Scientist: The target is a nucleotidyltransferase domain-containing protein from the Terrabacteria group.

Target sequence: MDKRKNKRKIASRETIIRKLKEATASLEKEIKIDKVYLFGSYANGNPRDYSDVDVAVISPDFGKNFINETVFLMEFFHKTGLIVEPHVYTRDEYKEAIEGTFLYDEVIQKGITI

Starting minibinder: MERYLNEALVPAKDYPEVYRYIEERYEVVRVKFLPGGKEGKYAIYFESEDEDAPEKLKKKFPNVEFENKKIP

Modelled complex:
């Protein structure tokens, strides 16, 4: 089903955070997690009907294969009933984030820690 | 509709042309610089609905390495 053709009602931020916390607890059983952020329109209060839920996951287990790690997160979050756009970050990328980069400005500074 | 996450491994000298070509046609989701070798490479990650996007792009840019995986 192409979700962009079948518009949906916007889930509340409270509902999204609750579902993400539940999913993160399950994810911690499979990988080590340093941080999880909700960011983008749902974090900053401007979601649209078809907006993806932007979720950043920082893990020391990431860094070997970006595509496989992204697909793993997509499949994992799929069961939340939300359209999640996962953003993979390594521990080193998180430590090296500086002002002026997307990770620092949009995720760390503006995101909501799950 | 099926979607794919693609990786283009681009020699640093070719990166500006390859990035522009891909960015005009696909949604770029991440770019990473990969140090190593003589000059390093850029990995461009982009989504497509077209499974054979790598085959088409390889004809245009034979020095670029491509792979993809279906995404949900």
């Amino acid at each position: 089903m192409d979700k962009r053709k079948n518009k949906r009602k916007i889930a509340s931020r409270e509902t999204i955070i609750r579902k993400l916390k539940e999913a993160t607890a399950s994810l911690e059983k499979e990988i080590k997690i340093d941080k999880v952020y909700l960011f983008g329109s749902y974090a900053n209060g401007n979601p649209r009907d078809y907006s993806d839920v932007d979720v950043a996951v920082i893990s020391p287990d990431f860094g070997k294969n970006f595509i496989n790690e992204t697909v793993f997160l997509m499949e994992f979050f799929h069961k939340t009933g939300l359209i999640v756009e996962p953003h993979v970050y390594t521990r080193d990328e998180y430590k090296e984030a500086i002002e002026g980069t997307f990770l620092y400005d949009e995720v760390i500074q503006k995101g909501i820690t799950i | 509709m099926e979607r794919y996450l693609n990786e283009a491994l681009v020699p640093a000298k070719d990166y500006p042309e390859v990035y522009r070509y891909i960015e005009e046609r696909y949604e770029v989701v991440r770019v990473k610089f990969l140090p190593g070798g003589k000059e390093g490479k850029y990995a461009i990650y982009f989504e497509s609905e077209d499974e054979d996007a790598p085959e088409k792009l390889k004809k245009k840019f034979p020095n670029v390495e491509f792979e993809n995986k279906k995404i949900p």

All structures and binding effects here are computed, not measured.

If we introduced L5R+E67D, should we expect the binder to improve?

Colleague: No, expect a steep decline. L5, on the binder's first strand, packs against the target's I67 and T70. Arginine trades that for a salt bridge to target E85, while binder R30 slips off target F66 and Y89. Position 67 only grazes the target either way, so lost hydrophobic packing is the likelier cause. The starting design remains our template, the best so far.

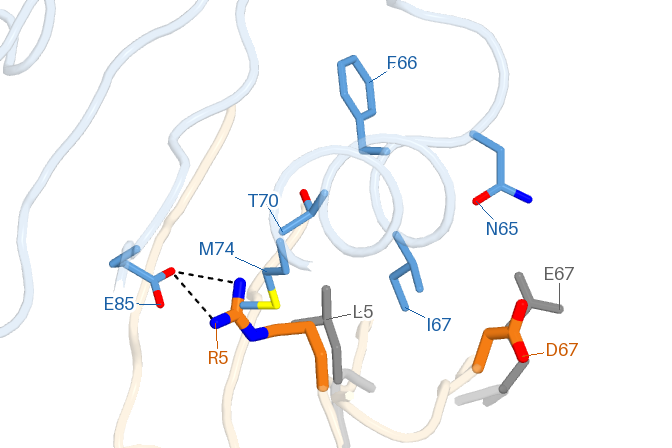
L5R+E67D near target I67, T70 and E85, with old side chains gray, new ones orange and target residues blue. Throughout, dashed lines are the polar contacts of just the one model drawn; the text follows the consensus of the predictions, so the two can differ.

Scientist: Should E49Y+N68Q go into the affinity-maturation round?

Colleague: Optional; predicted binding seems unaffected. Loop position 49 makes no lasting contact, and binder position 68 loses only a faint touch on target I67. The template stays.

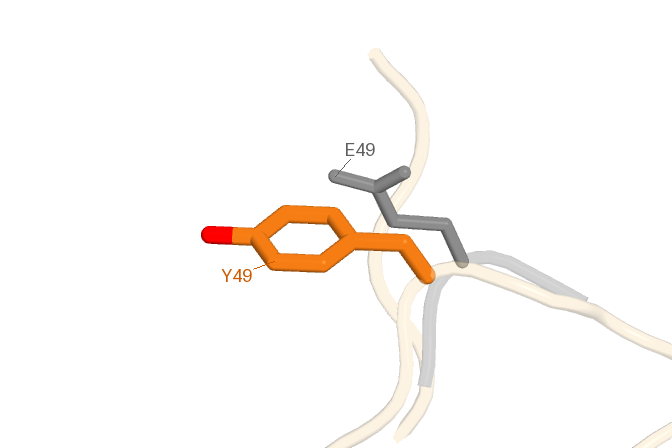
E49Y, with no target residue close enough to draw.

Scientist: Does binding survive R30A+K70R intact?

Colleague: No, it is predicted to weaken, so both are dropped. R30, on the binder's second strand, lies against target F66 and Y89 and hydrogen-bonds to the V88 backbone. Alanine keeps only F66, though binder K32 takes over the hydrogen bond. Position 70 just brushes target V71 either way, which points toward the shortened R30.

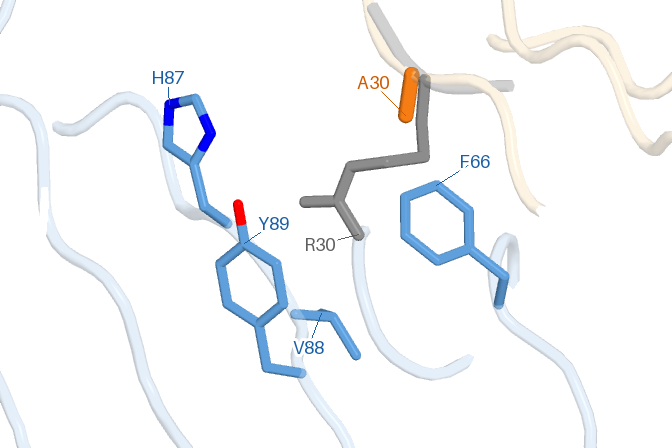
R30A beside target F66, H87, V88 and Y89.

Scientist: Is the effect of G40P+I71L on affinity positive, negative, or null?

Colleague: Positive, in the prediction, and this becomes the template. Leucine 71, in the binder's tail, rests on target M74 as isoleucine did. Binder R3 gains a salt bridge to target E85, L5 reaches F66, and P72 reaches E75. Leucine may seat the tail better, or proline may stiffen its loop away from the interface; this mutant can't separate them.

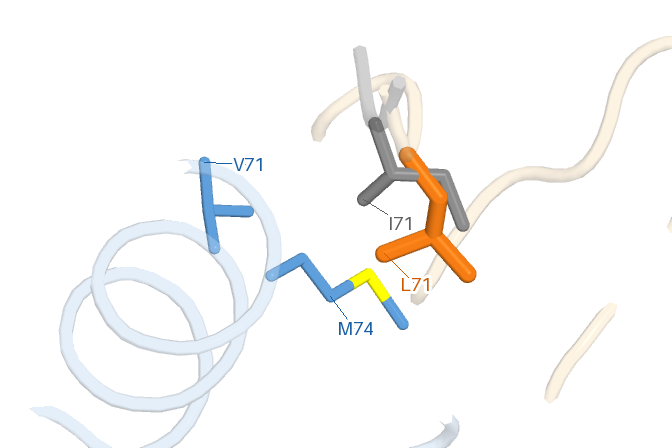
I71L beside target V71 and M74.

Scientist: Briefly: R30Q+E47Y+L71N and binding?

Colleague: Severely impairs it, with no reliable complex predicted. E47Y removes a negative charge near target E85, which sounds helpful. But glutamine cannot keep the salt bridge R30 makes with target E93 in this template, and asparagine puts a polar group where leucine met target M74. Any of the three could contribute, and none is kept.

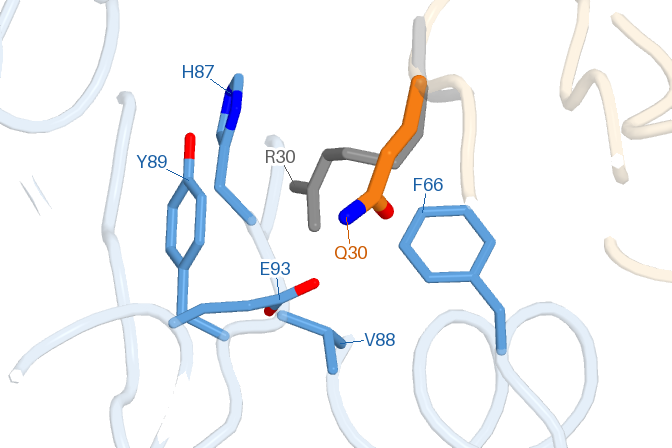
R30Q laid onto the template's pose, near target F66, V88, Y89 and E93.

Scientist: If we introduced Y45K+K69R, should we expect the binder to improve?

Colleague: No, expect a sharp decline, without a convincing bound pose. Y45, on the third strand, covers target F66 and I67, and lysine replaces its ring with a flexible, charged chain. K69, on the fourth, lies along target I67 and V71 and hydrogen-bonds to the target's N68. Arginine may fit differently there, though I suspect the lost ring more. We keep the template.

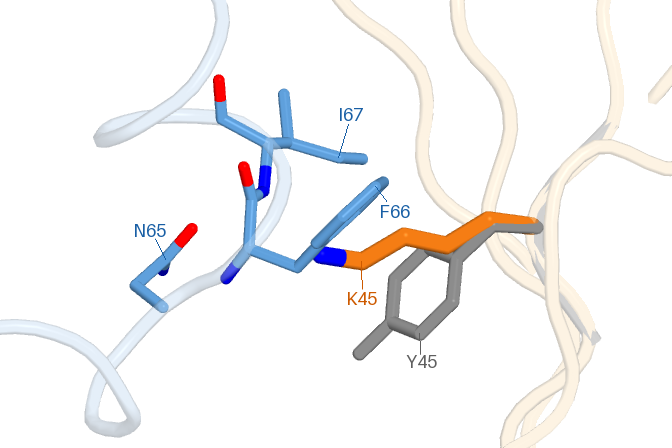
Y45K laid onto the template's pose, near target N65, F66 and I67.

Scientist: Should K69Y+P72W go into the affinity-maturation round?

Colleague: No; it seems to undermine predicted binding badly, leaving the placement uncertain. Tyrosine removes the lysine that bonds to target N68, and tryptophan replaces a compact proline nestled against target M74, E75 and H78. Either bulky ring might crowd that helix.

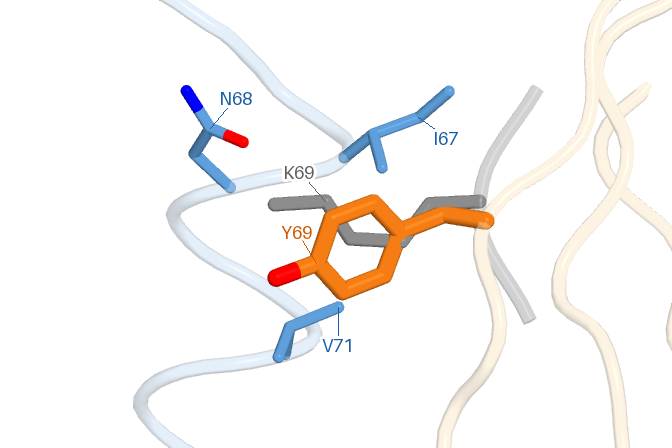
K69Y beside target I67, N68 and V71.

Scientist: Does binding survive N68I intact?

Colleague: Yes, it is predicted to hold. The binder's N68 only skims target I67, and isoleucine makes no stable contact, so the extra hydrophobicity apparently goes unused. The template is unchanged.

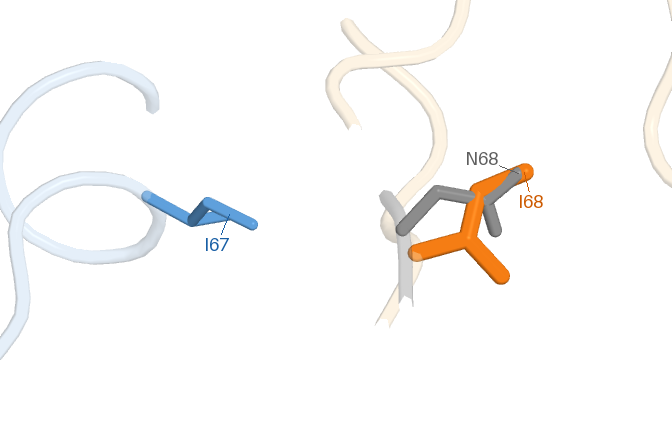
N68I near target I67.

Scientist: Is the effect of E7D+R30H+Y45F on affinity positive, negative, or null?

Colleague: Strongly negative, as modelled, so we leave them out. D7, on the first strand, settles closer against target I67. However, H30 touches target H87 in place of all the arginine's partners, and F45 holds target F66 but lets go of I67. Binder R3 also loses target E85. The shared losses seem to outweigh the new contacts.

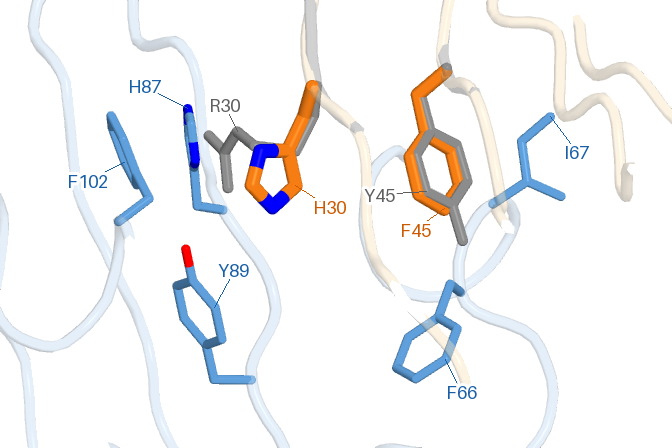
R30H and Y45F near target F66, I67, H87 and Y89, with the old binder laid onto the new pose.

Scientist: Briefly: R3H+R30L and binding?

Colleague: The prediction is a heavy loss, so the template stands. Histidine in the opening loop gives up R3's salt bridge to target E85. L30 still meets target F66, but loses Y89, the V88 hydrogen bond and the E93 salt bridge. Removing two positive charges probably suits this acidic surface poorly.

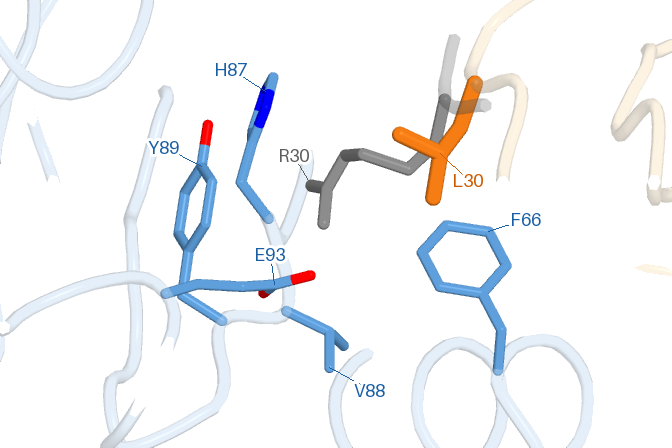
R30L beside target F66, V88, Y89 and E93.

Scientist: If we introduced K60R, should we expect the binder to improve?

Colleague: No, expect no meaningful change. This position on the binder's second helix keeps its charge and engages the target with neither side chain. It isn't carried forward.

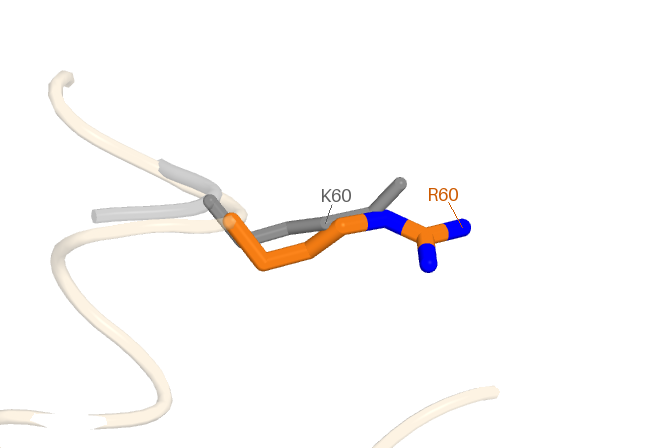
K60R, with no target residue close enough to draw.

Scientist: Should L71P go into the affinity-maturation round?

Colleague: No; it seems to undermine binding drastically, and no dependable pose is predicted. This single mutation shows that position 71 matters. Proline shortens the side chain that reached target M74 and constrains the backbone, either of which could unseat the tail.

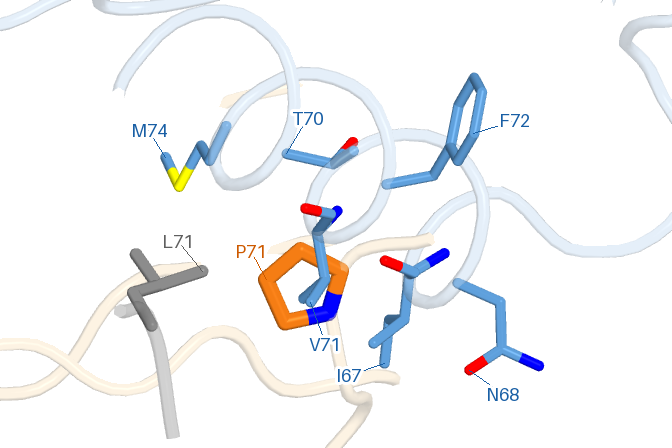
L71P laid onto the template's pose, near target T70, V71 and M74.

Scientist: Does binding survive R3Y+N6I intact?

Colleague: No, it is predicted to weaken greatly, with no trustworthy docking, so neither stays. Tyrosine cannot form R3's salt bridge with target E85, while N6, on the first strand, hardly meets target I67. The charge is a suspect, but the starting design docks without that bridge, so the explanation is incomplete.

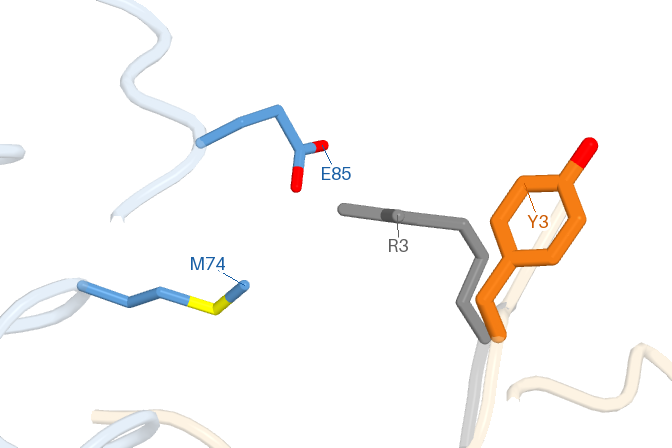
R3Y laid onto the template's pose, near target M74 and E85.

Scientist: Is the effect of M1L+P16D+E49Y on affinity positive, negative, or null?

Colleague: Positive, by prediction, and all three enter the template. Positions 1 and 49 lie in loops and 16 in the first helix, none in sustained contact before or after. The contacts don't explain the gain, and E49Y made no evident difference when paired with N68Q.

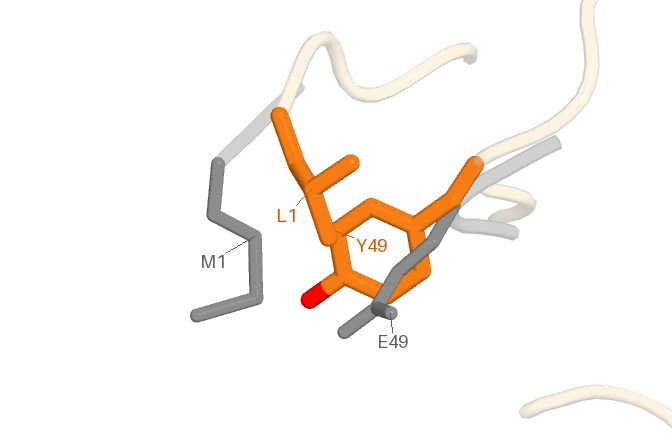
M1L and E49Y, with no target residue close enough to draw.

Scientist: Briefly: R30K+P72T and binding?

Colleague: Markedly impairs it, computationally, and both are discarded. K30 retains target F66 and the V88 hydrogen bond and pairs with E93, but it loses Y89, and binder K32 loses its own bridge to E93. T72 gives up target E75 and scarcely reaches M74. Keeping the charge apparently isn't enough when packing erodes at both sites.

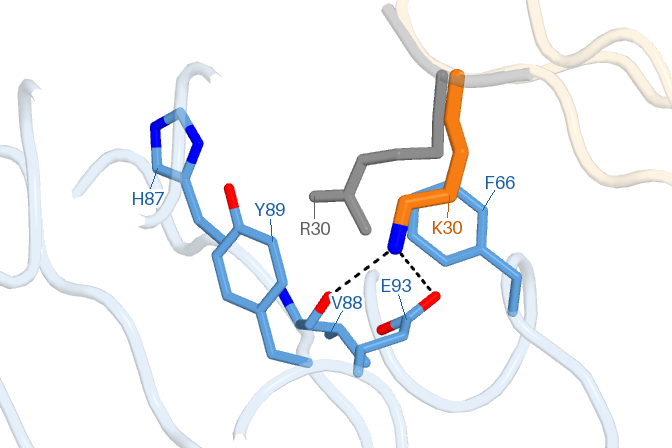
R30K beside target F66, V88, Y89 and E93.

Scientist: If we introduced K32R, should we expect the binder to improve?

Colleague: Yes, improvement expected, and we adopt it. On the second strand, arginine keeps lysine's packing on target F66 and its salt bridge to E93. Binder R30 now bridges to E93 too, and V29 reaches F66, although K69 loses target V71. Arginine's broad, flat charged group may help organize this cluster.

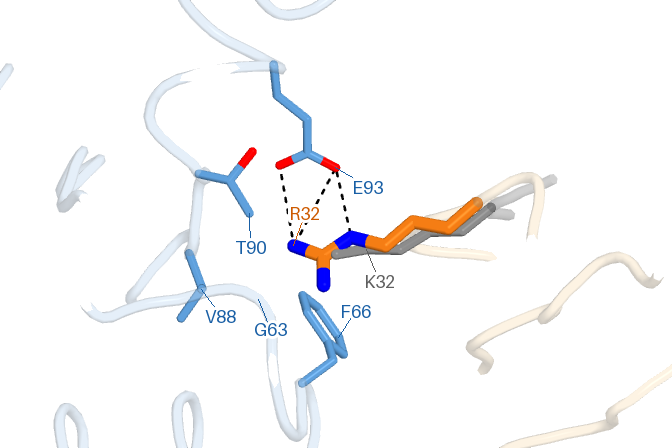
K32R beside target G63, F66, V88, T90 and E93.

Scientist: Which design comes out best overall?

Colleague: That last mutant, carrying M1L+P16D+K32R+G40P+E49Y+I71L. Its modelled interface is confident, and it is predicted to bind far better than the starting design.

Final sequence: LERYLNEALVPAKDYDEVYRYIEERYEVVRVRFLPGGKEPKYAIYFESYDEDAPEKLKKKFPNVEFENKKLP

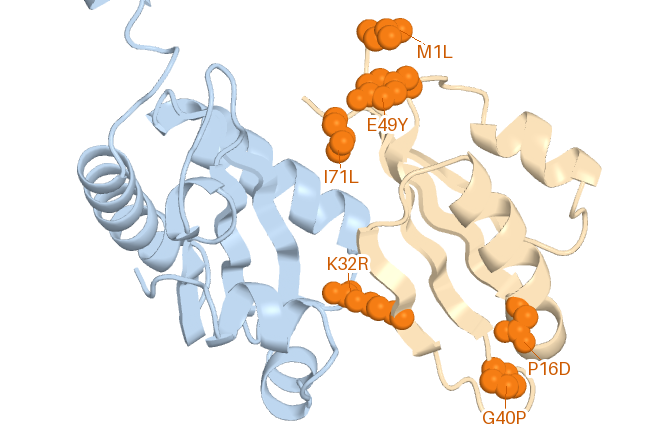
The final complex, with the target pale blue, the binder pale orange and side chains that differ from the start as orange spheres.

Scientist: What does this target want from a binder?

Colleague: The predictions favor hydrophobic cover for the target's helical F66 and I67, supplied by binder L5, V29 and Y45. Beside that patch, they favor arginines at binder positions 30 and 32, which both pack on target F66 and pair with E93, with R30 also reaching Y89 and the V88 backbone. Binder R3 complements target E85, K69 hydrogen-bonds to target N68, and L71 and P72 hold target M74.

They argue against proline at binder position 71 and, less certainly because those mutations came in combinations, against replacing R3 or R30, charge at 5 or 45, a polar residue at 71, and bulky rings at 69 and 72. Binder positions 60 and 68 look tolerant but offer no predicted gain from the substitutions tried.